# Designing a minibinder for a Fic family protein

The target was a Fic family protein from Enterobacteriaceae.

Target sequence: LEGKRVREPAKDIQEVRNAIRAYELMPGWHAANISDLLTAHKTLMTGLVDRPGALRGGNVGIYRGTQVIHMAPPAAQVPRLIADLLSWLEHTELHPLIASSVFHYEFEFIHPFADGNGRMGRLWQTLILSPWRQELAWLPVETLI

Starting binder sequence: DIEKELRKIKKIFIKIAQKYEEEYESAMKNDDDDDDDDDDADSVRISLIILVLIFNALIDEIF

Folding the sequences together gives this model.
């Protein structure tokens, strides 16, 4: 296989609708709030997975081919690890560029959901950066993309 | 051990990125004299952004 994923057209459309909705709701979310994190996952993954908005209940590994790159922490530890990460985010004095990058690493290391961690990580990076981008609101950022 | 190497890289990223941010802030505070070139602050900010992009690309590749 060339690495392409074969998807049903209806699920591809659902994935796009979910992403658009998540970005529409993002201004009302606080990055360090666990309820908002779970709501965001539910928004992104509704109609795509069995338990949108729920932390994983099982153990997971991350693979490259047949090689295990990372065995994520046990599912029983995920609630505490995420709470610790969000508390760190709330109190950190790191610049948003740095804080969002550290968060991205720690989030993916914990791998708190059964599916959708990559999309959640990128969404949360955007959320963490948004106050800093707001301070540069005079730049036409949409034309730079 | 890949996990140990990633943890080391994260620590190095934080250390270097914080130095760039501190250097940027210092350069911005010293703007008044024209002996200090705004190009120095811009160069430091660009270096920080490149470092951030490289680190995040590594994370996206692995995870």

All structures and binding effects described here were predicted by computer, not measured.

## Step 1: I59M

The change I59M, in the binder's second helix, made predicted binding much weaker. Ile59 had rested against the target's His104, Tyr105 and Glu108, but the methionine variant could not be placed reliably on the target. A longer, more flexible side chain may have fitted this helical surface poorly. The starting design remained the parent sequence, the one on which further changes were made.

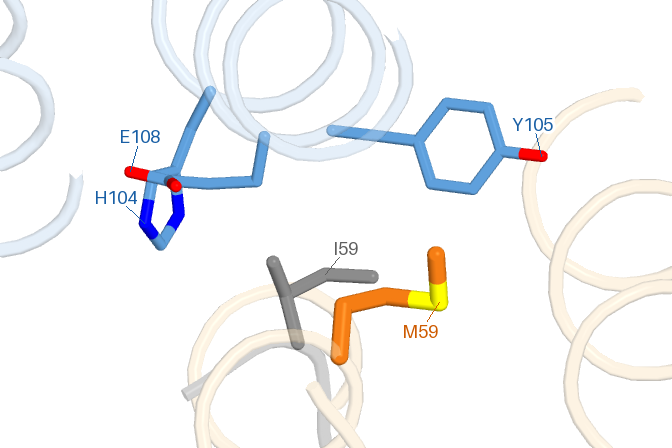
I59M overlaid on the parent's pose, with the old side chain in gray, the new one in orange, and target residues His104, Tyr105 and Glu108 in blue. The close-ups each come from a single predicted structure, whose polar contacts are dashed; only those that persist from model to model count as bonds in the text.

## Step 2: N56S

N56S, also in the second helix, had a strongly negative predicted effect and was dropped. Asn56 had made hydrogen bonds to the target's Ser101, His104 and Gln125. The variant gave no dependable structure of the complex, but serine's short hydroxyl probably could not span the partners that the amide had linked.

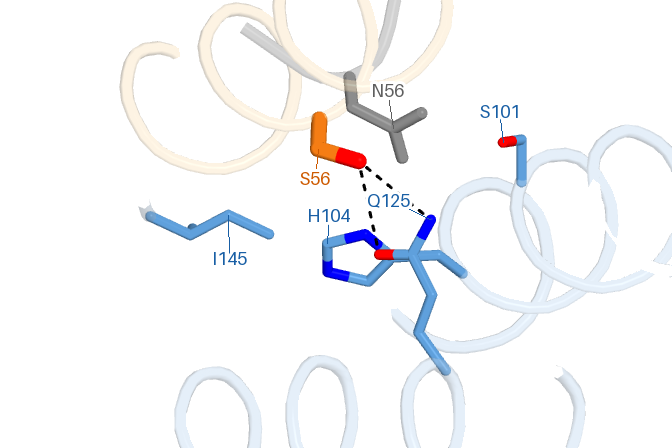
N56S beside target residues Ser101, His104, Gln125 and Ile145.

## Step 3: F63N

With F63N at the binder's C-terminal tip, predicted binding was far weaker. Phe63 had nestled among the target's Ile62, His70, Tyr105, Glu108 and Phe109. A small polar amide was likely a poor replacement for a ring in these largely aromatic surroundings. The variant's placement was uncertain, and Phe63 stayed.

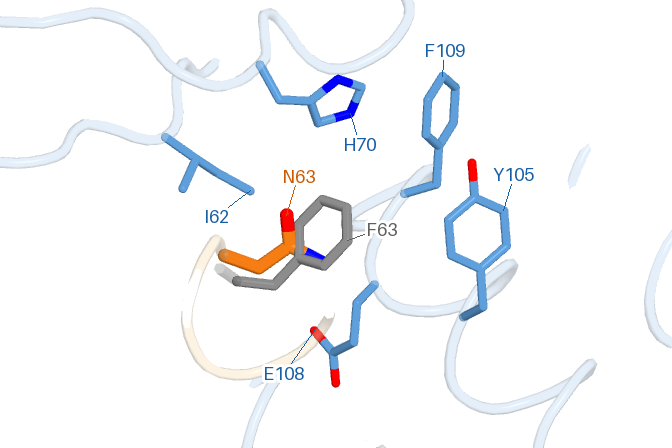
F63N superimposed on the parent's pose, among target residues Ile62, His70, Tyr105, Glu108 and Phe109.

## Step 4: K10R

In the first helix, K10R weakened predicted binding and was set aside. Lys10 had lain against the target's Tyr105 and formed a salt bridge with its Glu106. Arginine preserved the positive charge, so charge alone apparently was not enough. Without a trustworthy model of the complex, the cause remained unclear.

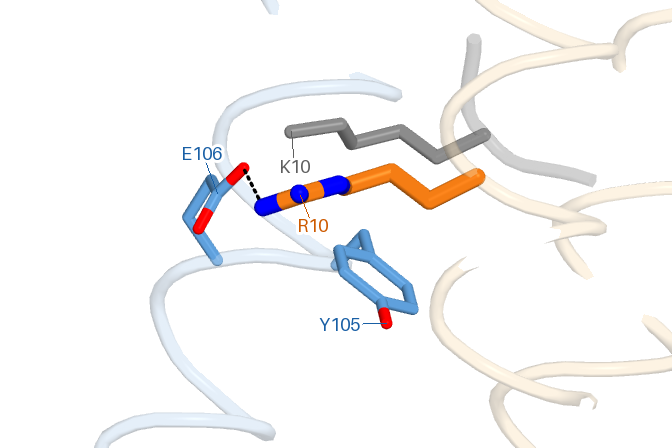
K10R next to target residues Tyr105 and Glu106.

## Step 5: Q18K

The predicted effect of Q18K, farther along the first helix, was negative. Gln18 had touched the target's Leu94 and Ile98. A charge may have been unwelcome beside these hydrophobic side chains, although the variant's position was too uncertain to confirm this. The parent sequence kept its glutamine.

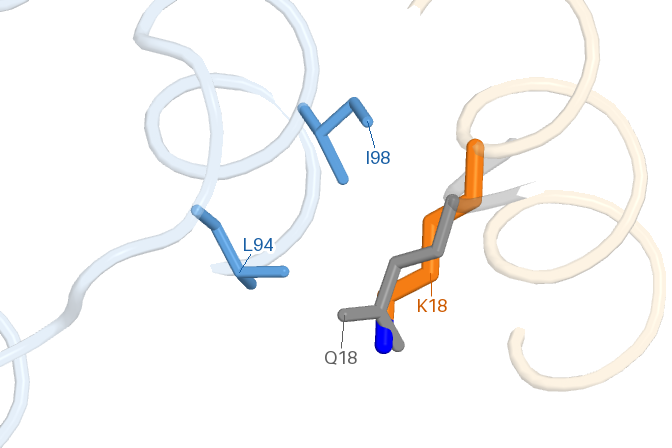
Q18K with target residues Leu94 and Ile98.

## Step 6: N56Q

N56Q lengthened the side chain by one methylene group, and predicted binding became much weaker. Glutamine offered the same amide that Asn56 had used to bond with the target's Ser101, His104 and Gln125, yet no convincing bound arrangement emerged. Hydrogen bonds depend on distance and angle, so the extra reach plausibly put the amide out of register. The change was discarded.

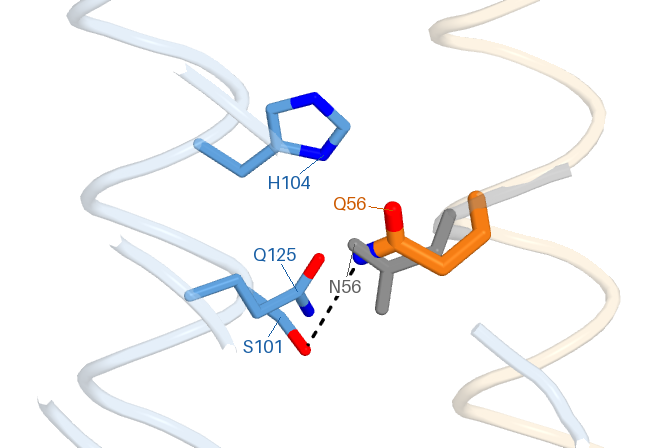
N56Q near target residues Ser101, His104 and Gln125.

## Step 7: N56L

For N56L, the predicted effect was large and negative, so Asn56 was retained. Leucine roughly matched asparagine in size but had no side-chain atoms able to hydrogen-bond with the target's Ser101, His104 or Gln125. The complex could not be modelled reliably. Together, the substitutions here suggested that both length and polarity mattered.

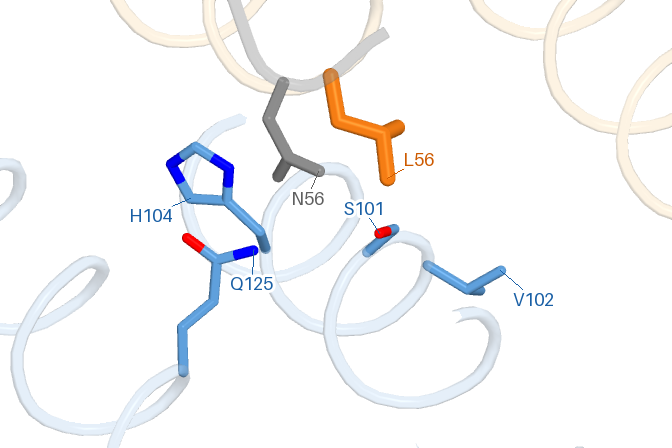
N56L laid over the parent's pose, with target residues Ser101, Val102, His104 and Gln125.

## Step 8: F63Y

Adding a hydroxyl to the terminal ring through F63Y left predicted binding far weaker. The site formed by the target's Ile62, His70, Tyr105, Glu108 and Phe109 had accommodated phenylalanine, but the tyrosine variant had no well-defined placement. Perhaps the hydroxyl lacked room or a bonding partner. The parent sequence was unchanged.

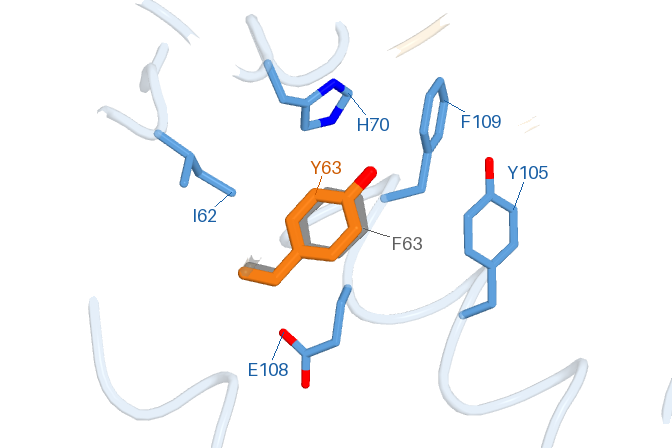
F63Y among target residues Ile62, His70, Tyr105, Glu108 and Phe109.

## Step 9: F13L

F13L, in the first helix, had a negative predicted effect and was not kept. Phe13 had leaned on the target's Ser101. Leucine may have covered that stretch of helix less well than a broad, flat ring, though its own contacts could not be established.

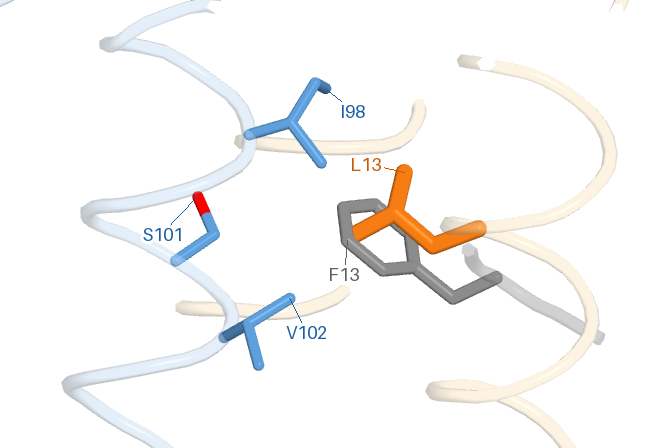
F13L alongside target residues Ile98, Ser101 and Val102.

## Step 10: E3A

Predicted binding was weaker after E3A, near the binder's N-terminus. Glu3 had sat against the target's His70, hydrogen-bonding to it and to the backbone of neighbouring Met71. The variant's binding geometry was unresolved, but a methyl group could not supply such bonds, which probably explained the loss. Glu3 stayed.

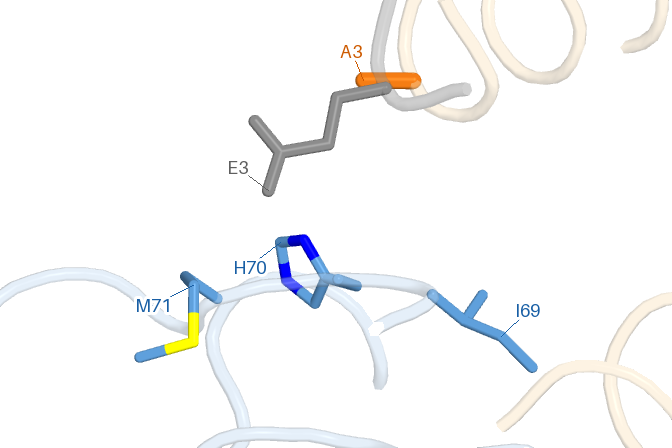
E3A beside target residues Ile69, His70 and Met71.

## Step 11: L48K

In the second helix, L48K produced a strongly negative predicted effect and was rejected. Leu48 had made a hydrophobic contact with the target's Leu97, and the lysine variant yielded no credible complex. Burying a charge against a nonpolar partner carried a likely cost, since nothing there would replace the water lost from around it.

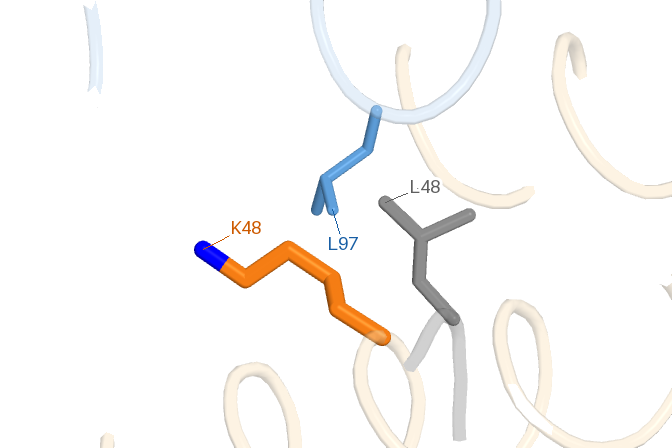
L48K overlaid on the parent's pose, next to target residue Leu97.

## Step 12: K10Y

K10Y made predicted binding stronger, and this variant became the parent sequence. Lys10's salt bridge to the target's Glu106 gave way to a hydrogen bond from Tyr10, which also pressed against the target's Val102, Tyr105 and Glu106. Tyrosine seemingly suited the site by combining a broad packing surface with a polar tip.

Elsewhere, the binder's Leu6 gained contact with the target's Tyr105, and the backbones of binder residues Glu61 and Ile62 formed hydrogen bonds to the target's Arg64. These may also have contributed.

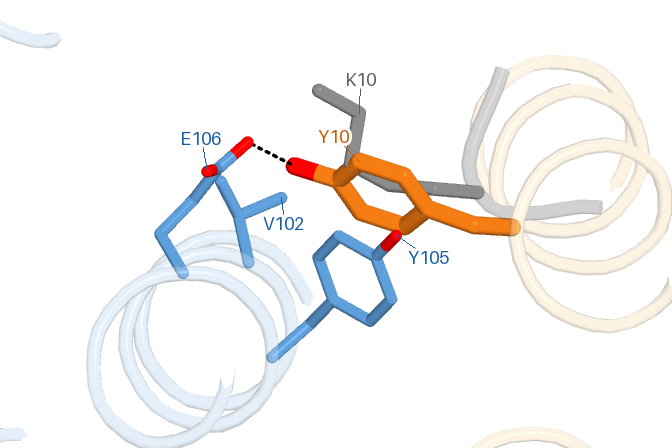
K10Y with target residues Val102, Tyr105 and Glu106.

## Step 13: R45M

The predicted effect of R45M, in the second helix, was positive. Arg45 had only grazed the target's Trp132, whereas Met45 settled against both Trp132 and His95 of the target. An uncharged, pliable side chain probably fitted these rings more closely. The binder's Glu21 also gained a hydrogen bond to the backbone of that His95, while binder Glu3 lost a contact with the target's Phe109. The change joined K10Y in the parent sequence.

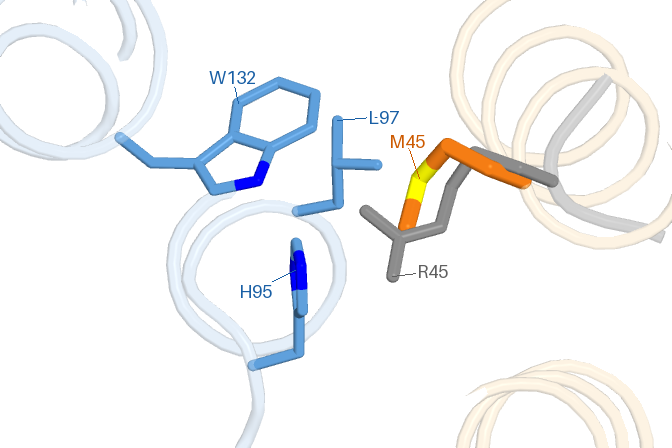
R45M near target residues His95, Leu97 and Trp132.

## Step 14: F63M

F63M gave weaker predicted binding than the updated parent sequence and was dropped. Met63 still reached the target's Glu108 and Phe109, but lost the ring's contacts with target residues Ile62, His70 and Tyr105. The binder's Ile59 also parted from the target's Glu108.

New contacts appeared, including a salt bridge from binder Glu61 to target Arg64 and packing between binder Ile62 and target Ile69. They apparently could not make up for a partly vacated site.

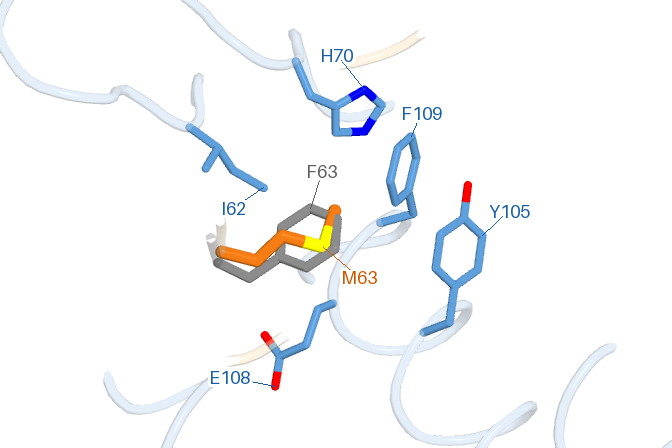
F63M among target residues Ile62, His70, Tyr105, Glu108 and Phe109.

## Step 15: I59V

With I59V, predicted binding was essentially unchanged, and the parent sequence kept Ile59. Valine met the target's His104, Tyr105 and Glu108 just as isoleucine had. Both are branched at the beta carbon, unlike methionine, which suggested a preference for a compact, branched shape, although I59M had been tested on an earlier parent.

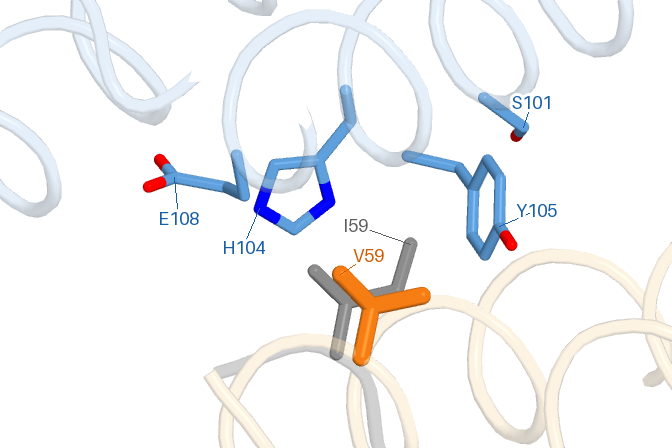
I59V beside target residues Ser101, His104, Tyr105 and Glu108.

## Step 16: Y10F

Removing the hydroxyl through Y10F had a negative predicted effect, so Tyr10 stayed. Phe10 still lay against the target's Val102 and Tyr105, but neither touched nor hydrogen-bonded to its Glu106. The bond from binder Glu21 to the backbone of target His95 disappeared too. Because only the hydroxyl differed, the comparison implied that tyrosine's polar tip mattered.

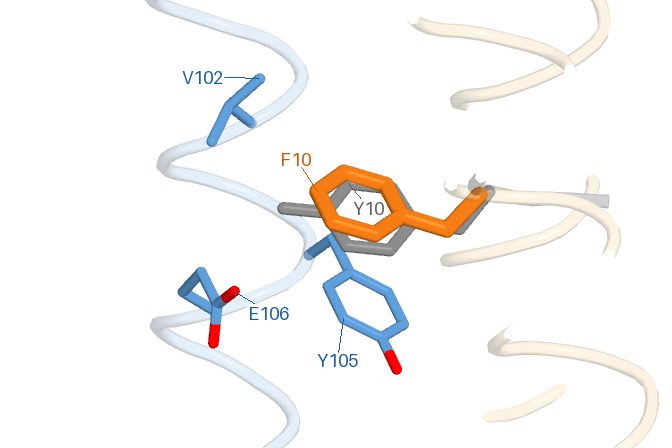
Y10F with target residues Val102, Tyr105 and Glu106.

## The final design

The best design carried K10Y and R45M, and its predicted binding was much stronger than that of the starting binder, with a confidently modelled interface.

Final binder sequence: DIEKELRKIYKIFIKIAQKYEEEYESAMKNDDDDDDDDDDADSVMISLIILVLIFNALIDEIF

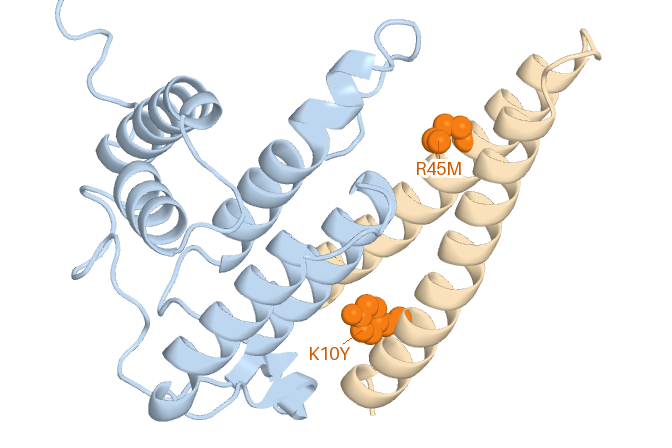
The whole final complex, with the target in pale blue, the binder in pale orange, and the side chains changed by K10Y and R45M as orange spheres.

## What this target wants from a binder

The predictions favored close packing around well-placed hydrogen bonds. On the binder's second helix, that meant asparagine at position 56 to link the target's Ser101, His104 and Gln125, and isoleucine or valine at 59. Leucine at 48 suited the target's Leu97, and methionine at 45 suited its His95 and Trp132. At the tip, phenylalanine at 63 outperformed every replacement tried.

On the first helix, the predictions favored tyrosine at 10, packing against the target's Val102 and Tyr105 while hydrogen-bonding to its Glu106. They also supported keeping the binder's Glu3 for hydrogen bonding, Phe13 for its broad ring and Gln18 as a neutral contact.

The changes they disfavored included lysine facing the target's Leu94, Leu97 or Ile98, methionine at binder position 59, and arginine at 10. Even seemingly conservative swaps called for caution: an extra methylene at 56 or an extra hydroxyl at 63 was enough to make predicted binding much weaker.